# Reading the interface of a minibinder against oligoribonuclease

The surface covered by this binder lies mostly along the C-terminal helix of oligoribonuclease from Buchnera aphidicola subsp. Schizaphis graminum. Nonpolar side chains sit among glutamates there, bordered by a lysine-rich loop and a short stretch from earlier in the chain.

Target sequence: MTINNENLIWIDLEMTGLNSEIHRIIEIATVITDTKLNIISEGPVIAIHQKEEHIVIMDEWNTKIHKKNGLIKRVQKSIYNESKAESKTIFFLKKWVPIQSSPICGNSVYQDRKFLARYMPNLENYFHYRCIDVSTIKELVNRWCPSFKKIKKQNHTALEDIHESIIELNFYKKIFFDTIKYSK

Starting binder, 63 residues in three helices: GRARVRRLIREVLRAKDLDEMIEAMRRLIEEVEGSEYYESLYDMLMVAAAFSEKVAKARRAAQ

Computed backbone of the complex, before any changes:
């Protein structure tokens, strides 16, 4: 396997909430795919230690979810702070994708990018400024193909959420893009 | 286990067309049945199957 400037970096963050000014990153996962969405490699899945004061401000819904999936305990026991998690992630990415080659890929990734810009700026700078956001396609499908059953998303760990995002985009690719034939 | 789930995910992504994807998705859904993934993958399977049937019917009608 070699570095390729066309490979795609998929990322998901779990956070204590949606406001990057007061909430913190508690899990990060990354996956590399080729342009056809085949998984090339899965990066480290890192729970990120946070001070108790950042954990206690989570709303009841987030607290329930992150306790149920075991993430809160992993965060409390983690030896990774934001800087160490960032460095470990970048070390993985360098094996597969040059700096600023891949758009940021995932679901609702503008939110992830806001948190990266504040807490992991070197990782934020590793992505090209553009994005591949599966939620954009989902919103269009809901509006343009309203007879389709809506695909509901549930909260999971960061890696499981990445897998679902890749599968969902691959699904849209097969339905809406692969059906177009180019005669050349 | 986790290795089997990883393999099944790769089979879904590697599918050449929607029909192969549907069959691969059925196997993945069976493996993860009862997990938090079930509703999302099941919804995708239902949409995929309905779409595939509509396309097949439309192609037969156009010939």

Each step mutates the parent sequence, meaning the best design so far. All structures and outcomes are computed predictions, assessed at the interface, and none is measured.

## Helix 3 and the loop leading into it

Step 1. Following V47P, how does predicted binding compare with that of the parent sequence?

Result: It is predicted to be far worse, and the mutation is dropped. The binder's V47, in helix 3, rests against target F148, K149 and F171. With proline, the binder cannot be placed reliably. Proline lacks the amide hydrogen a helix needs, so it probably distorts this binding surface.

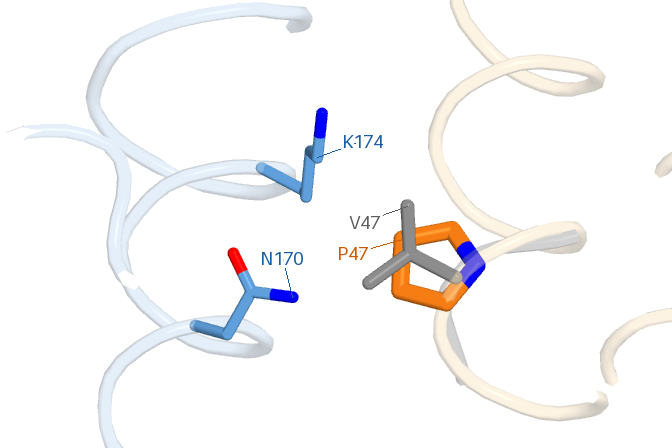
V47P near target N170 and K174, with the old binder overlaid on the new pose, the old side chain gray, the new one orange and target residues blue. The close-ups each come from a single predicted structure, whose polar contacts are dashed; some don't hold up in repeat predictions, and the text doesn't count them.

Step 2. What does E33P/S35A/Y37R do to predicted affinity?

Result: It lowers predicted affinity, so the parent sequence stays. In the binder's loop, Y37 contacts target H156, E160 and E164, whereas R37 keeps only H156. Binder positions 33 and 35 make no lasting contact before or after, but could alter the loop's shape. No single mutation can be blamed.

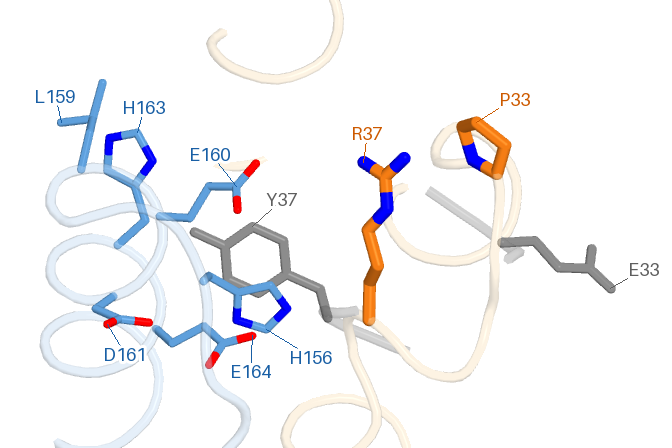
Y37R and E33P, with target residues including H156, E160 and E164.

Step 3. Would Y37R/A49L/A62L help or hurt the modelled interaction?

Result: It is predicted to hurt badly and is discarded. Neither A49 nor A62, in binder helix 3, steadily touches the target, and the variant has no dependable pose, so contacts cannot explain the loss.

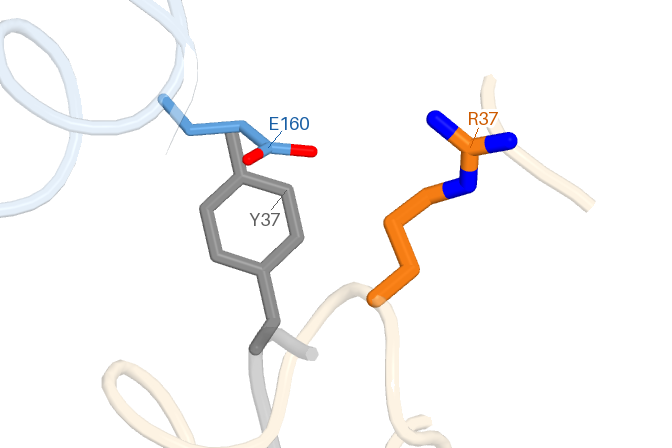
Y37R near target E160, with the old binder overlaid on the new pose.

Step 4. Would Y37R alone be expected to bind less well than the parent sequence?

Result: No, it is predicted to bind better and is carried forward. Binder R37 gives up tyrosine's contacts with target H156 and E164 but forms a salt bridge with E160. Elsewhere, binder R10 pairs with target E42, while binder S40 and L41 gain hydrogen bonds to target Q154 and E164, respectively. Arginine plausibly suits this acidic patch better than an aromatic ring. The losses in steps 2 and 3 evidently depend on the accompanying mutations.

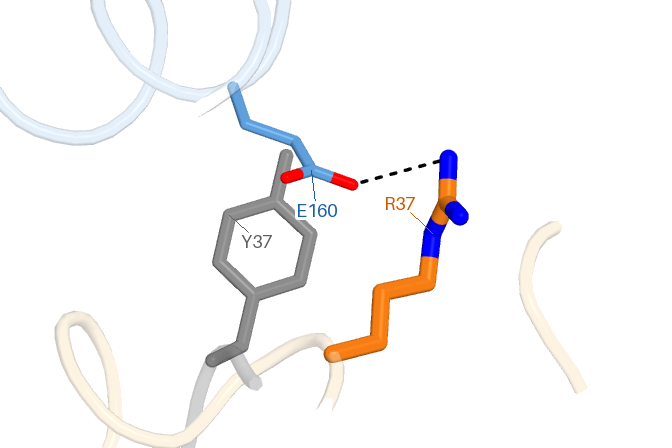
Y37R beside target E160, with the old binder superimposed on the new pose.

## Around target F171 and E160

Step 5. With K16P/A48M, how does the binder compare with the parent sequence?

Result: It is predicted to bind better, and both mutations are kept. In binder helix 3, A48 reaches only target F171, while the longer M48 also reaches I151 and I167. Binder loop position 16 just grazes target K174 either way. Fuller nonpolar packing is a likely reason, although proline may also help by stiffening the loop.

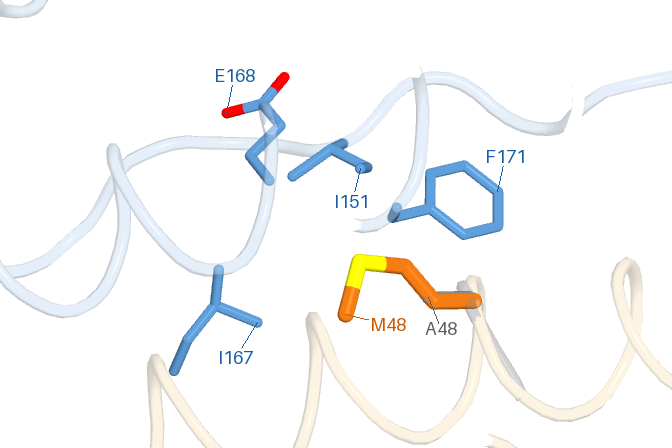
A48M among target I151, I167, E168 and F171.

Step 6. What effect does V32A/M48H/A49L have on computed affinity?

Result: Computed affinity rises slightly, making this the parent sequence. Binder H48 retains target F171 and exchanges I151 and I167 for F148 and E168. A polar ring seems suited to a site with both aromatic and acidic neighbours. Binder positions 32 and 49 stay off the interface, but this step cannot exclude their contribution.

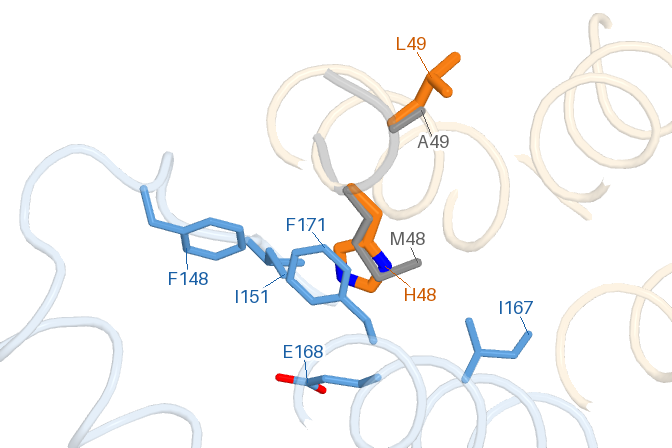
M48H and A49L, with target F148, I151, I167, E168 and F171.

Step 7. Is R37N/V47M expected to help or hurt the interaction?

Result: It is expected to hurt and is not kept. Neutral N37 in the binder loses the salt bridge to target E160. Binder M47 still meets target K149 and I151 but loses valine's contact with F148. Either loss could matter.

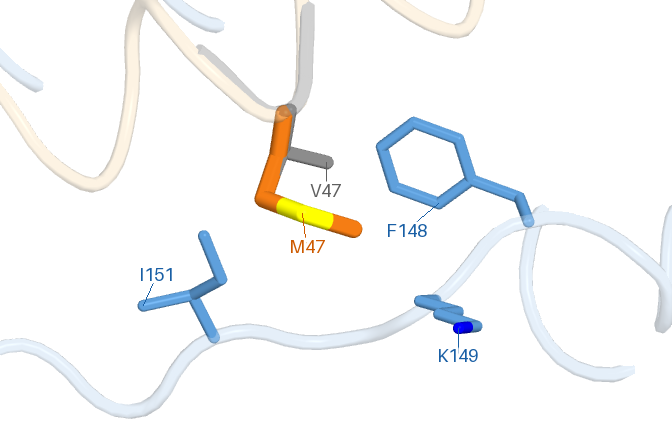
V47M beside target F148, K149 and I151.

Step 8. Would the D19E/H48Y variant be predicted to bind less well than the parent sequence?

Result: Yes, far less well in the prediction, so it is set aside. Binder Y48 keeps target F171 but loses F148 and E168. The pose shifts, and salt bridges to target E42 and K68 disappear. Position 19, in binder helix 2, has no stable contact in either form, so tyrosine's greater bulk is the likelier, though unproven, cause.

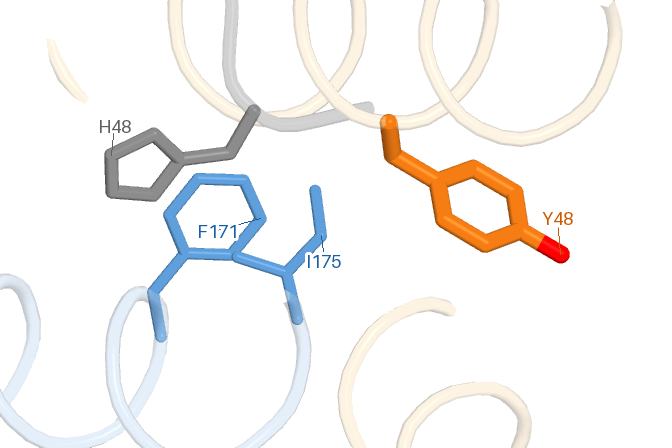
H48Y near target F171 and I175, with the old binder overlaid on the new pose.

## Around target I167 and E164

Step 9. After L13V/R14T/S40N, how does modelled binding compare with that of the parent sequence?

Result: Modelled binding is far worse, and the parent sequence stands. L13, in binder helix 1, nestles among target I39, I166, I167 and N170. The shorter valine loses these, instead touching target L37 and making a backbone hydrogen bond to K174. Binder N40 trades serine's hydrogen bond to target E164 for bonds to Q154 and H156, while binder position 14 only brushes target N38 throughout. Vacating leucine's site may be costly, but the effects are not separated.

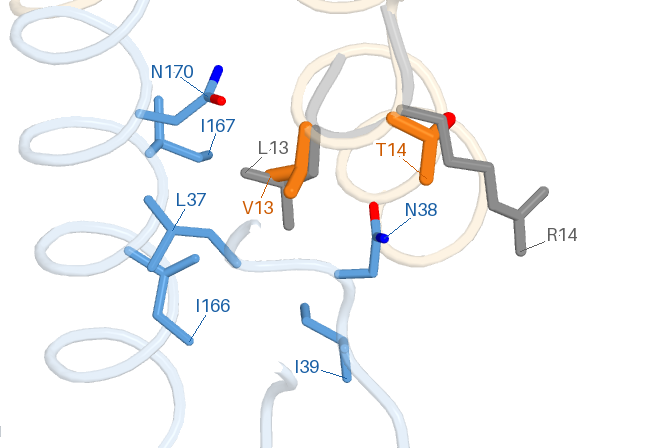
L13V and R14T, with target L37, N38, I39, I166, I167 and N170.

Step 10. What does R10K/L18E/M44Q do to expected affinity?

Result: Expected affinity is about unchanged, and the mutations are not adopted. Binder K10 loses arginine's salt bridge to target E42, while binder E18 lies against target I175 as leucine does. In binder helix 3, Q44 loses methionine's contact with target I167 but hydrogen-bonds to the backbone of target E164. Gains and losses may cancel.

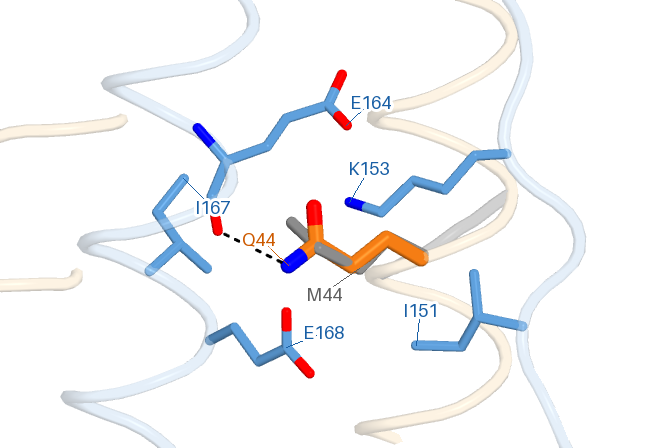
M44Q among target I151, K153, E164, I167 and E168.

## Around target F148 and K149

Step 11. Would F51M help or hurt the predicted interaction?

Result: Neither, really: predicted binding is similar, and F51 stays. This ring on binder helix 3 touches target C145, F148, F171 and I175. Methionine keeps F148 and F171, loses the others and adds target K149, suggesting that a flexible nonpolar chain can cover the patch about as well.

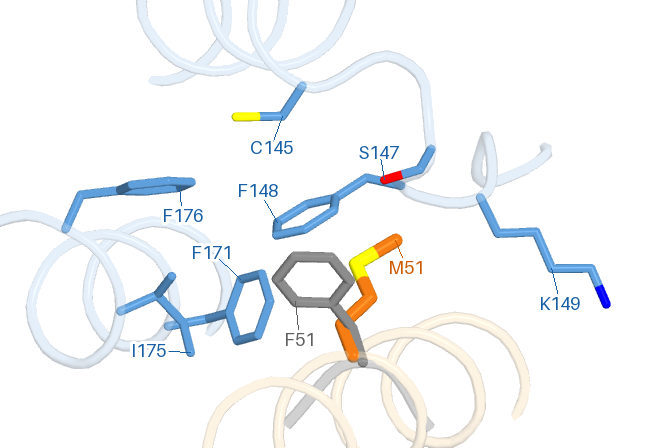
F51M with target residues including C145, F148, K149, F171 and I175.

Step 12. Is the H48M variant expected to bind less well than the parent sequence?

Result: Yes, it is expected to bind less well, so H48 remains. Here binder M48 touches only target F171, losing F148 and E168 without regaining its other contacts from step 5. This reversal isolates position 48 and supports histidine in this background, perhaps because it spans the aromatic and acidic parts of the site.

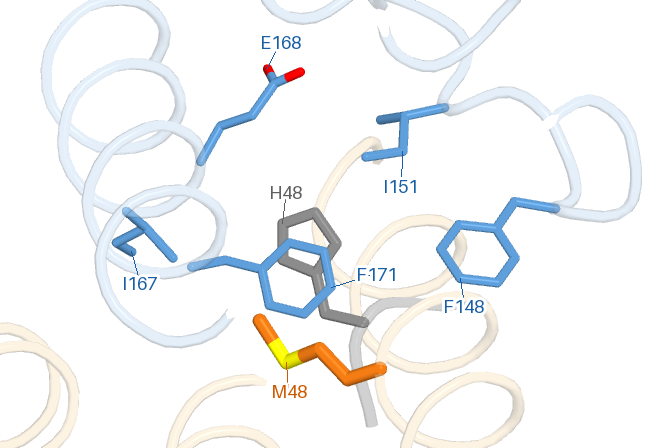
H48M among target F148, I151, I167, E168 and F171.

Step 13. Following D19E/A50E/K57A, how does the binder compare with the parent sequence?

Result: It is predicted to bind slightly better, and all three mutations are carried forward. In binder helix 3, E50 makes a glancing contact with target K149, where alanine has no steady partner. Binder positions 19 and 57 remain off the interface. A more negative binder may suit the lysine-rich target loop, but the contacts do not establish a cause.

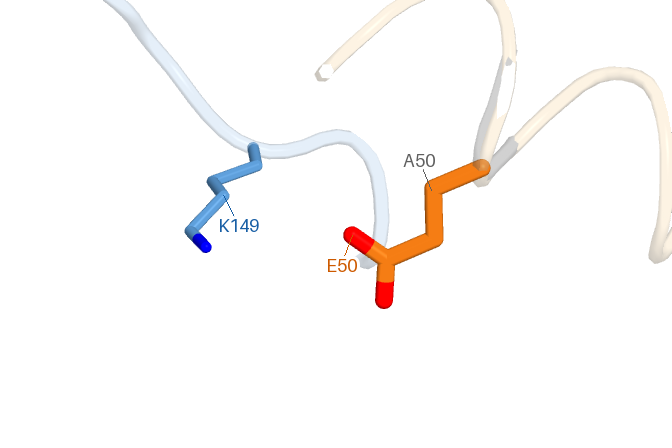
A50E near target K149.

## The binder's connecting loop and helix 1

Step 14. How does R37T affect computed affinity?

Result: It leaves computed affinity about the same, and R37 is retained. Binder T37 loses the salt bridge and scarcely reaches target E160. The bridge therefore seems dispensable here, and the gain in step 4 may owe something to removing tyrosine. This also casts suspicion on V47M in step 7, although asparagine need not behave like threonine.

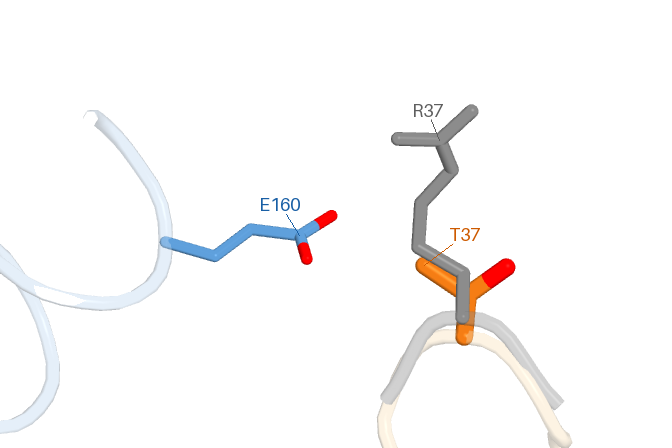
R37T near target E160.

Step 15. Would L13F help or hurt modelled binding?

Result: It hurts modelled binding greatly and is dropped. Binder F13 keeps target I167 and N170 and gains a backbone hydrogen bond to K174, but loses I39 and I166. Salt bridges to target E42 and K68 also vanish. Taken with step 9, this suggests that the site needs leucine's shape as well as its nonpolar character.

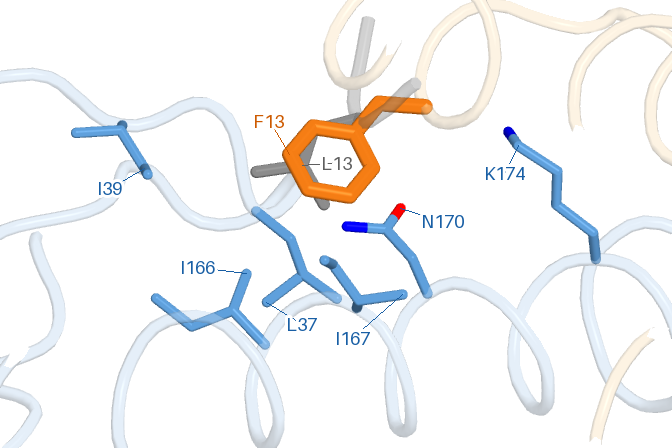
L13F among target L37, I39, I166, I167, N170 and K174.

## The whole interface

The best design comes from step 13 and is predicted to bind far better than the starting binder. It carries K16P/D19E/V32A/Y37R/A48H/A49L/A50E/K57A.

Final sequence: GRARVRRLIREVLRAPDLEEMIEAMRRLIEEAEGSERYESLYDMLMVHLEFSEKVAAARRAAQ

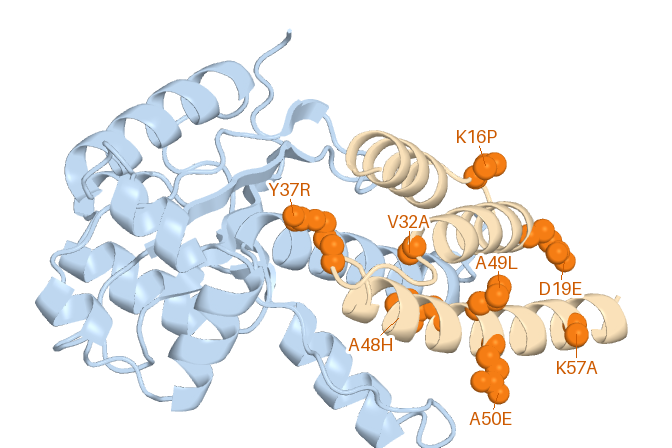
The final complex, with the target pale blue, the binder pale orange and side chains that differ from the start as orange spheres.

The predictions favor a closely fitted nonpolar centre. Binder I9, L13 and M44 gather around target I167, while binder L18, M21, V47 and F51 cover the region of target F148, F171 and I175. Among the residues tried, the binder does best with leucine at 13, valine at 47 and histidine at 48. Position 51 accepts phenylalanine or methionine.

Around that centre, the favored design places polar partners: binder R6 and R10 at target E42, binder E36 at target K68, and binder S40 at target E164. At binder position 37, arginine is preferred to tyrosine, and threonine serves about as well as arginine.

The predictions argue against proline at binder position 47 and phenylalanine at 13. Valine at 13, asparagine at 40, methionine at 47 and tyrosine at 48 also warrant caution, although each appears only alongside other mutations.